# Antibody Fv variants against ribosome-binding factor A

A leucine near the end of a helix in ribosome-binding factor A offered the starting antibody Fv two things at once: a nonpolar side chain to cover and a backbone to hydrogen-bond with. All structures and all gains or losses in binding described here were computed, and none was checked by experiment.

Target: MGRNYRQGRLGEEIKKCISGYLLNGIKDPRLSARIITISAVEVSSDGSYATVYFTPLTLSDEDSREVAKEVLTAFNSAKGLFRTKISHDIKLRHAPELNFKLDSSMEYGRHIDEIIDGFNKPEGNKND

Starting Fv: VH: QVQLQESGPGLVKPSQTLSLTCSFSGFPLNEDVIGVGWIRQPSGKGLEWLAYIFWGDLIAYNPSLKSRLTISKDTSKNQVSLKITSVTAADTAVYFCARLLGRILIYWGQGTLVTVSS VL: DIQMTQSTSSLSASVGDRVTITCRASQRIDKGLAWYQQKPGKAVKLLIYYANRLQSGVPSRFSGSGSGTDYTLTISSLQQEDFATYFCQQSYDLPFTFGQGTKLEIK

Modelled complex:
């Protein structure tokens, strides 16, 4: 197995751990009262750093830049909690340092109300 | 339209395993923050959440019931299943499945009554 | 567990009335709150999420408010179709508990 396969597996385990903690356990309302996706976790070749890409879902009437700033601040203030959770769940002797970044691949951003509206829309309409 | 439909046995004897299936249509399961949850309502009582499963493989159980619950998904069939072991009369309820966006139960099924009786 | 208390189990009102249903959490839940409508023979319907955000397709006479531990659902002008039971649910911490419900009866 190549190095990328093993680091990719660790990245997926970290992604699951962080996503689970966001859905269950984290108390900071800037994180817990929002829907935040973790799109990728890239672990450095020596395993000492992990870059965590996130996307907060926003409402269409919210300023997504301000939301992203608020969420990033909350992630940075909670790094220790996340590292502790990762160390326990994955049984690592030394959890990687976490770098949280907004996922730029979601340039247009999905909004909660648009996702919900997509669930309610009837099947295709020619005049759409 | 999004539709969810619960199916279950109707009647289960005490100590048996209750198996429930949620079938859904209208949108895919391939979003990490989209999932399916199970909620129950005993007659004349409040709602109790049981378990959530998300497409990103995250599972959460009600801690008071965790030892008896197993939730699983079959993505090829658009189905989510819930098993409850060692049932008693206290497990008699209407069982609902619902679509999740994050922690929000955005669409609910009609529910299916399960009675635990000798 | 976070207990969700709806202090009124049943409420009677007339069409056109303003109705307020309350929900109190045993600890702060910081907008992690939703309101649901349950009618006999019908699927449960989401009304409000994140304490004050109206679900798509829900009439604008419904609104939610509150913060911390105290939350309300308001129907500004009650309609015949609003006869139902209303539940709050916290989504702050497991288990994601519900209030016991408030049955709204129309005179």
């Amino acid at each position: 197995m190549g190095r990328n396969y093993r680091q990719g597996r660790l990245g997926e385990e970290i992604k699951k751990c962080i996503s689970g903690y966001l859905l269950n356990g984290i108390k900071d309302p800037r994180l817990s009262a929002r829907i935040i996706t973790i799109s990728a976790v890239e672990v450095s070749s020596d395993g000492s750093y992990a870059t965590v890409y996130f996307t907060p879902l926003t409402l269409s009437d919210e300023d997504s830049r301000e939301v992203a700033k608020e969420v990033l601040t909350a992630f940075n203030s909670a790094k220790g909690l996340f590292r502790t959770k990762i160390s326990h769940d994955i049984k690592l002797r030394h959890a990687p340092e976490l770098n949280f970044k907004l996922d730029s691949s979601m340039e247009y951003g999905r909004h909660i109300d648009e996702i919900i509206d997509g669930f309610n829309k009837p099947e295709g309409n020619k005049n759409d | 339209q999004v539709q969810l439909q619960e199916s279950g046995p109707g009647l289960v004897k005490p100590s048996q395993t209750l198996s429930l299936t949620c079938s859904f249509s209208g949108f895919p399961l391939n979003e990490d923050v989209i999932g399916v949850g199970w909620i129950r309502q005993p007659s004349g009582k409040g709602l109790e959440w049981l378990a959530y499963i998300f497409w990103g493989d995250l599972i959460a159980y009600n801690p008071s019931l965790k030892s008896r619950l197993t939730i699983s998904k079959d993505t090829s069939k658009n189905q989510v299943s819930l098993k409850i072991t060692s049932v008693t009369a206290a497990d008699t309820a209407v069982y609902f499945c619902a679509r999740l966006l994050g922690r929000i139960l955005i669409y609910w099924g009609q529910g299916t009554l399960v009675t635990v009786s000798s | 567990d976070i207990q969700m208390t709806q202090s009124t189990s049943s409420l009677s009102a007339s069409v056109g009335d303003r109705v307020t249903i309350t929900c109190r959490a045993s600890q702060r839940i910081d907008k992690g709150l939703a309101w649901y409508q349950q009618k006999p023979g019908k699927a449960v319907k989401l009304l409000i999420y994140y304490a004050n955000r109206l679900q798509s397709g829900v009439p604008s006479r419904f609104s939610g408010s509150g913060s911390g531990t105290d939350y309300t659902l308001t129907i500004s002008s009650l309609q015949q179709e609003d006869f139902a039971t209303y539940f709050c649910q916290q989504s702050y911490d497991l288990p994601f508990t519900f209030g016991q419900g408030t049955k709204l009866e129309i005179k």

Binder residues carry H: for the heavy chain or L: for the light chain, and residues without a prefix belong to the target. Numbering is sequential along each chain and follows no antibody scheme.

In the starting model that leucine, Leu23, lay against H:Phe54, H:Leu58 and H:Arg103. H:Val33 and H:Leu101 covered Ile35, several heavy-chain side chains gathered around Phe119, and the light chain reached Asn24, Lys27 and Asp61.

## H:I106L

Substituting H:I106L in CDR-H3 left predicted binding about the same, and the starting design remained the running best. Isoleucine had rested against Phe119, and leucine kept that contact while also reaching Ile116. Elsewhere, H:Phe27 met Gly118 and H:Leu58 met Ser19, while L:Tyr50 left Ile112. These rearrangements brought no net advantage.

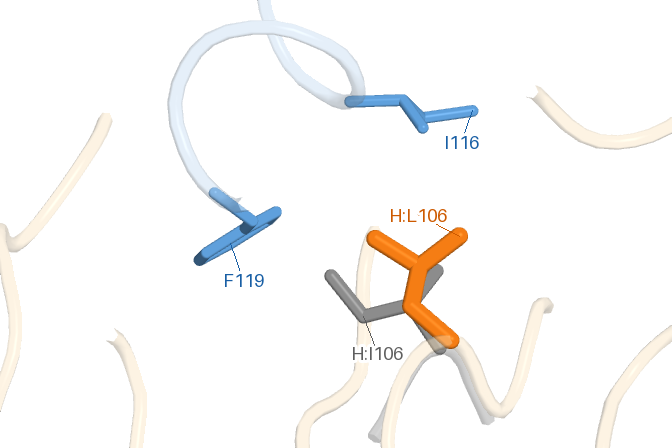
H:I106L is shown with the old side chain in gray, the new one in orange, and target residues Ile116 and Phe119 in blue. Dashes in these pictures mark polar contacts in a single prediction; the discussion ignores those that don't recur across predictions.

## L:L94N

The CDR-L3 variant L:L94N was neither a better nor a poorer predicted binder and was not kept. Asparagine lay against Asn24 as leucine had, and added a hydrogen bond to it. An exposed amide gives up bonds to water to form such a contact, which may explain the even trade.

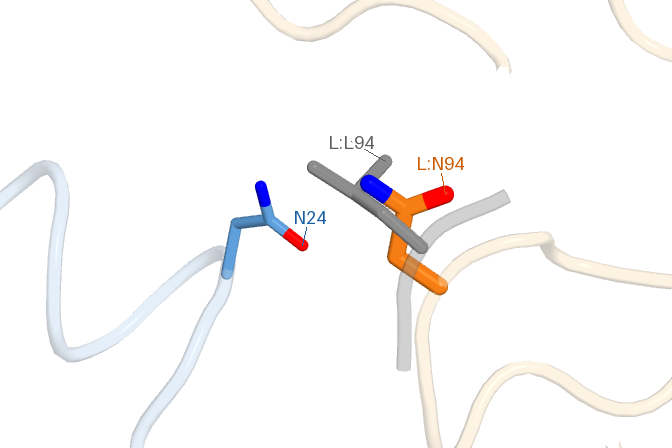
L:L94N is shown beside target Asn24.

## H:G102R and L:L94V

Combining H:G102R with L:L94V gave a far poorer predicted binder, and both were dropped. The CDR-H3 glycine had only grazed Ile35, and L:Leu94 had touched Asn24. The variant could not be placed reliably on the target, so its contacts were unknown. Arginine may have crowded the interface or disturbed a loop shape that needed glycine, but its effect was not separated from the valine's.

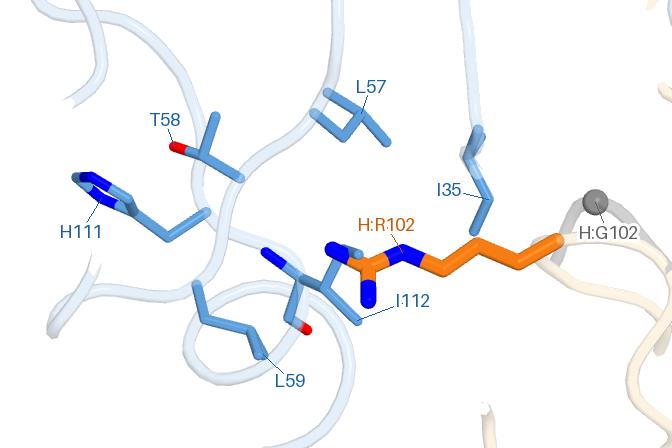
H:G102R is overlaid on the earlier design's pose, near target residues including Ile35, Leu59, His111 and Ile112.

## L:Y92H

With L:Y92H in CDR-L3, predicted binding was essentially unchanged, so tyrosine stayed. It had hydrogen-bonded to the backbone of Lys27, whereas histidine merely brushed Ser32. That bond apparently contributed little.

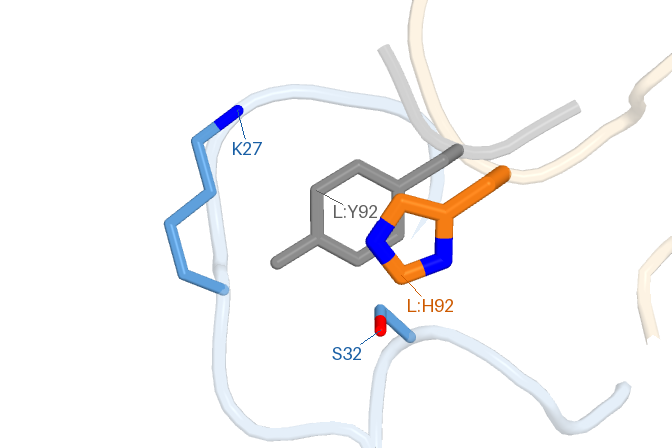
L:Y92H is shown with target Lys27 and Ser32.

## H:I106D

H:I106D made the Fv a better predicted binder and became the running best. The isoleucine's contact with Phe119 disappeared, and aspartate found no lasting partner on the target. Meanwhile H:Glu31 gained a hydrogen bond to His111 and settled against both His111 and Ile115. Contacts were lost between H:Leu101 and Ile115, L:Tyr49 and Ile116, and L:Tyr50 and Ile112.

The benefit was probably indirect, perhaps arising from the new seating of CDR-H1. Together with the neutral leucine variant, this suggested that position 106 did not need to supply nonpolar contact with Phe119.

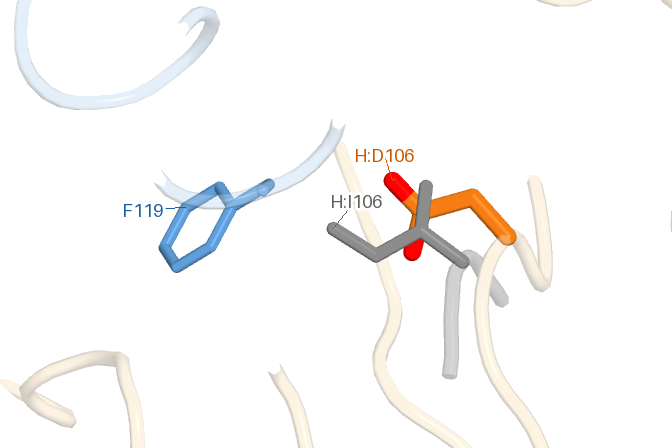
H:I106D is shown next to target Phe119.

## H:E31N

A poorer predicted binder resulted from H:E31N in CDR-H1, and it was set aside. Asparagine still touched Ile115 but lost both the packing and the hydrogen bond that glutamate had made with His111. Being shorter and uncharged, it probably could not engage the imidazole ring as well. A new contact between H:Pro28 and Phe119 did not compensate.

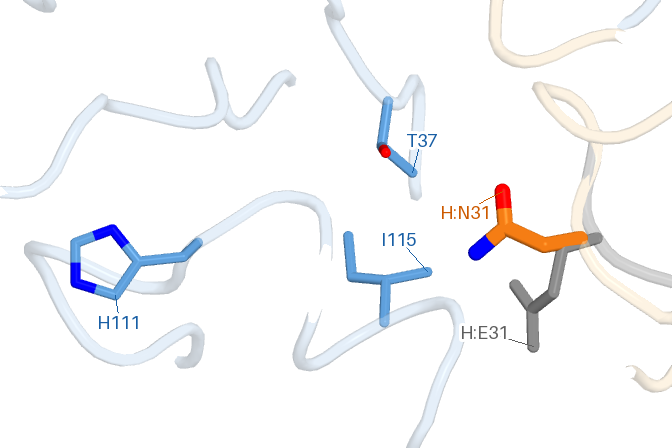
H:E31N is shown among target Thr37, His111 and Ile115.

## H:D32W and L:Y50M

The variant carrying H:D32W and L:Y50M was a much poorer predicted binder and was discarded. In CDR-H1, aspartate's hydrogen bond to Ser19 gave way to tryptophan lying against Lys16 and Ser19. In CDR-L2, tyrosine had covered Ala33 and Arg34, but methionine reached only Ala33. The Fv also shifted on the target, parting H:Glu31 from His111 and H:Arg99 from Phe119. Either substitution, or both, could have caused the decline.

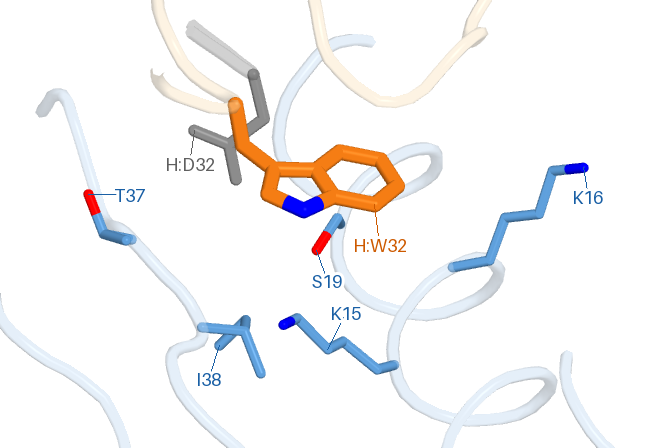
H:D32W is shown with target Lys15, Lys16, Ser19, Thr37 and Ile38.

## L:K31G

L:K31G in CDR-L1 yielded a poorer predicted binder, so lysine was retained. Lysine had made only glancing contact with Ala33, glycine made none that persisted, and L:Tyr49 gained a contact with Leu59. These small changes did not explain the result, though glycine may have loosened the loop.

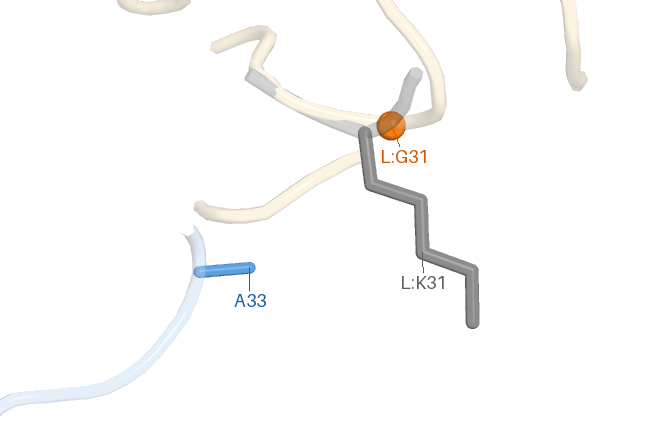
L:K31G is shown near target Ala33.

## H:F27R

The Fv was also a poorer predicted binder with H:F27R, which was not carried forward. In the running best, this CDR-H1 phenylalanine had no stable target contact, and arginine only skimmed Gly118 and Phe119. The binder moved, however: H:Glu31 lost its hold on His111 and Ile115, while H:Leu29 and H:Leu101 came against Ile115. The aromatic ring may have supported the loop shape that presented the glutamate.

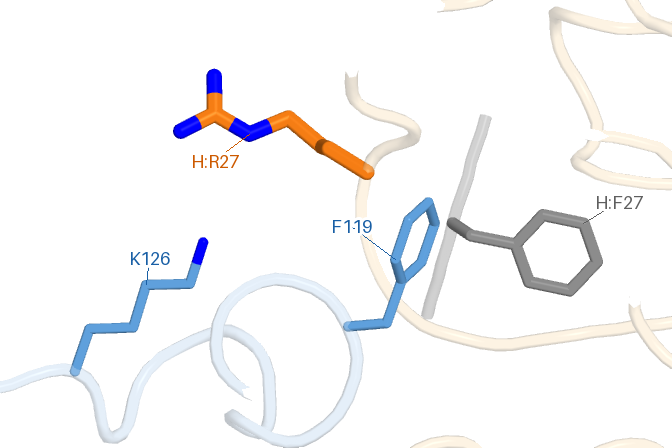
H:F27R is shown with target Phe119 and Lys126.

## L:Y50L

On its own, L:Y50L produced a far poorer predicted binder, and tyrosine stayed. Like methionine, leucine kept the contact with Ala33 and lost the one with Arg34. H:Arg103 also lost its hydrogen bond to the Ile26 backbone, and H:Arg99 left Phe119. A broad, flat ring probably fitted this target loop in a way that aliphatic side chains could not. Losing tyrosine might therefore have been enough to account for the earlier H:D32W and L:Y50M result.

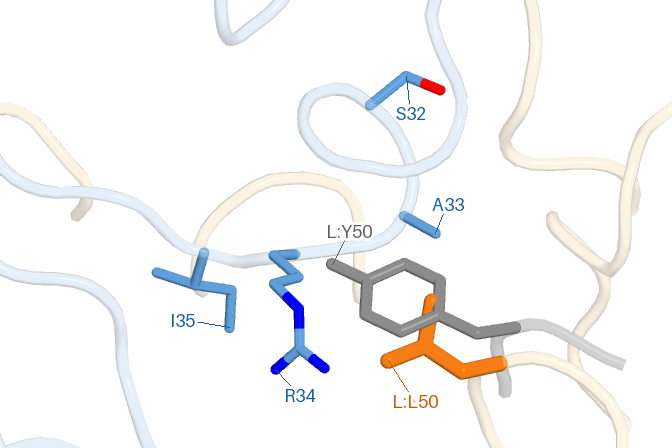
L:Y50L is shown alongside target Ser32, Ala33, Arg34 and Ile35.

## H:Y52R and L:Y92F

Together, H:Y52R and L:Y92F gave a far better predicted binder, and both joined H:I106D in the running best. At CDR-H2 position 52, arginine only grazed Leu23 and Asn24, as tyrosine had. L:Phe92 still rested on Lys27 but lacked the backbone hydrogen bond seen with tyrosine. L:Leu94 gained a backbone hydrogen bond to Asn24, while H:Arg99 left Phe119 and L:Asp30 left Pro29.

These modest changes did not account for so large a gain. Neither substitution was tested alone, so the credit belonged to the pair.

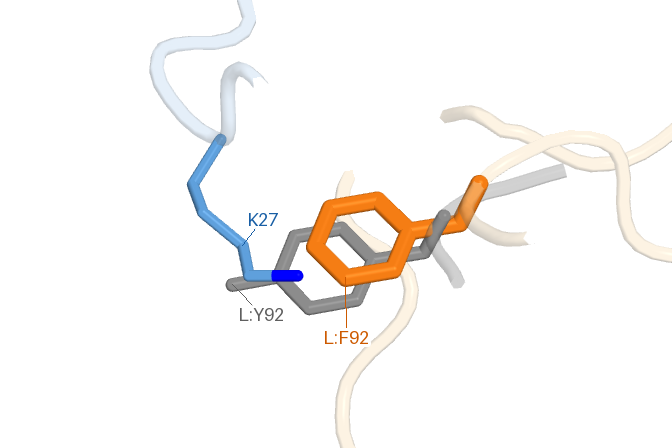
L:Y92F is shown beside target Lys27.

## H:L101I and L:Y50V

Pairing H:L101I with L:Y50V made a much poorer predicted binder, and neither was kept. H:Leu101 had lain against Ile35 and Ile116, while L:Tyr50 had covered Ala33 and Arg34 and hydrogen-bonded to the Arg34 backbone. No trustworthy arrangement of the new complex emerged. The result matched the other replacements of L:Tyr50, although the β-branched isoleucine in CDR-H3 may also have contributed.

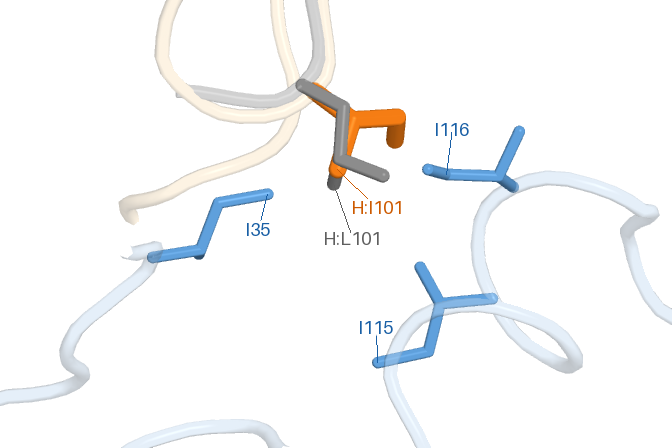
H:L101I is shown with target Ile35, Ile115 and Ile116.

## H:D32Y

A better predicted binder came from H:D32Y, which entered the running best. Aspartate, which at this stage formed a salt bridge with Lys15, was replaced by a ring lying across Lys15, Lys16 and Ser19. Lysines have long hydrocarbon stems beneath their charged tips, and covering those stems was plausibly worth more than an exposed ion pair.

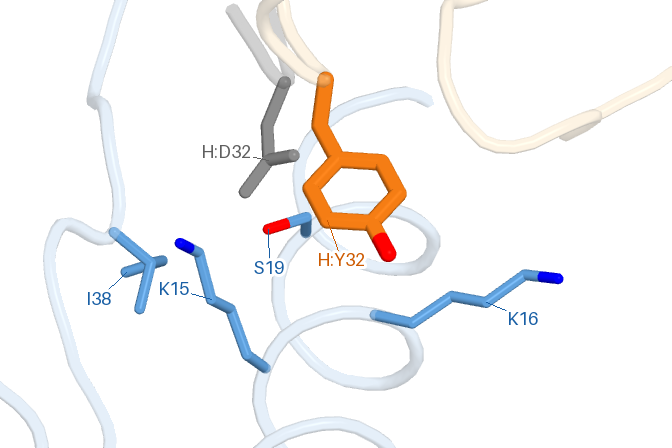
H:D32Y is shown among target Lys15, Lys16, Ser19 and Ile38.

## H:Y32I

Changing the same position again with H:Y32I gave a poorer predicted binder, so tyrosine remained. Isoleucine touched Ser19 but neither lysine. Nonpolar character alone thus seemed insufficient, and the ring's reach and flat surface probably mattered.

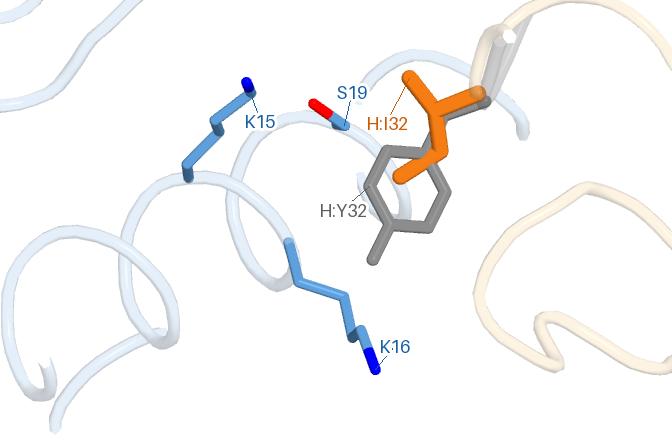
H:Y32I is shown with target Lys15, Lys16 and Ser19.

## L:F92S

L:F92S was about level with the running best in predicted binding and was not adopted. Serine exchanged the ring's packing against Lys27 for a backbone hydrogen bond to the same residue, and H:Leu101 lost contact with Ile115. As the histidine variant had suggested, this position seemed tolerant of quite different side chains.

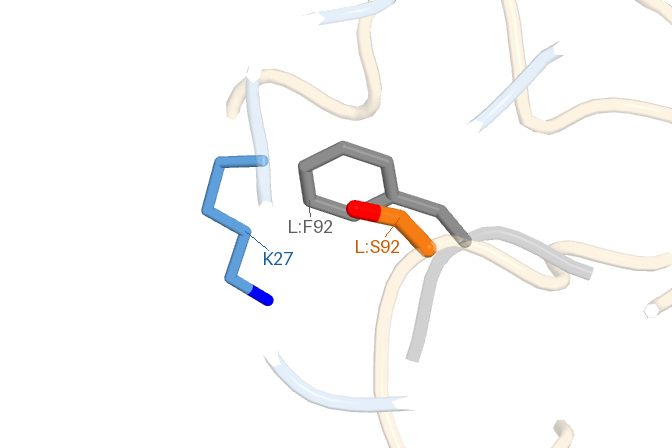
L:F92S is shown next to target Lys27.

## H:W55Y

Predicted binding hardly moved with H:W55Y in CDR-H2, and the running best stood. Neither tryptophan nor tyrosine held a steady contact with the target, consistent with a position that contributed little directly.

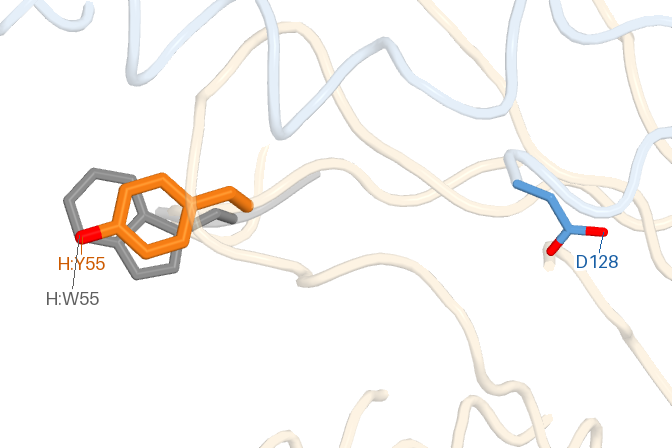
H:W55Y is shown with target Asp128.

## The design with H:D32Y, H:Y52R, H:I106D and L:Y92F

The best design overall carried these four substitutions. It was a far better predicted binder than the starting Fv, and its interface was modelled with confidence.

Final Fv: VH: QVQLQESGPGLVKPSQTLSLTCSFSGFPLNEYVIGVGWIRQPSGKGLEWLARIFWGDLIAYNPSLKSRLTISKDTSKNQVSLKITSVTAADTAVYFCARLLGRILDYWGQGTLVTVSS VL: DIQMTQSTSSLSASVGDRVTITCRASQRIDKGLAWYQQKPGKAVKLLIYYANRLQSGVPSRFSGSGSGTDYTLTISSLQQEDFATYFCQQSFDLPFTFGQGTKLEIK

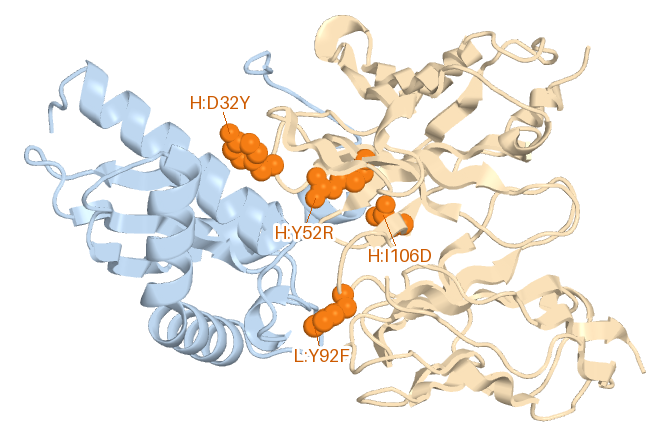
The whole final complex is shown with the target in pale blue, the binder in pale orange, and the side chains that differ from the start as orange spheres.

The predictions favored a binder that covered the target from Lys15 to Thr37. At its center, H:Phe54 and H:Arg103 lay against Leu23, with the arginine hydrogen-bonding to the backbone of Leu22, Leu23 and Ile26. Nonpolar H:Val33, H:Leu101 and H:Ile104 surrounded Ile35. At the edges, H:Gly56 and H:Leu58 met Lys16, and L:Arg53 paired with Asp61 and Glu62 despite sitting near the like-charged Arg34. None of these binder positions was varied alone, so their roles were inferred from the modelled contacts.

The clearest predicted preferences were for tyrosine at L:50, against Ala33 and Arg34, and tyrosine at H:32, across Lys15, Lys16 and Ser19. Aspartate was favored over isoleucine at H:106, as was the pair H:Arg52 and L:Phe92 over the original tyrosines. Glutamate did better than asparagine at H:31, although its His111 contact was absent from the final model. Positions L:92, L:94 and H:55 tolerated the single substitutions tried.

The predictions argued against aliphatic side chains at L:50, isoleucine at H:32, arginine at H:27 and glycine at L:31. Less certainly, because it was tried only in a pair, they also disfavored a bulky replacement for H:Gly102 beside Ile35.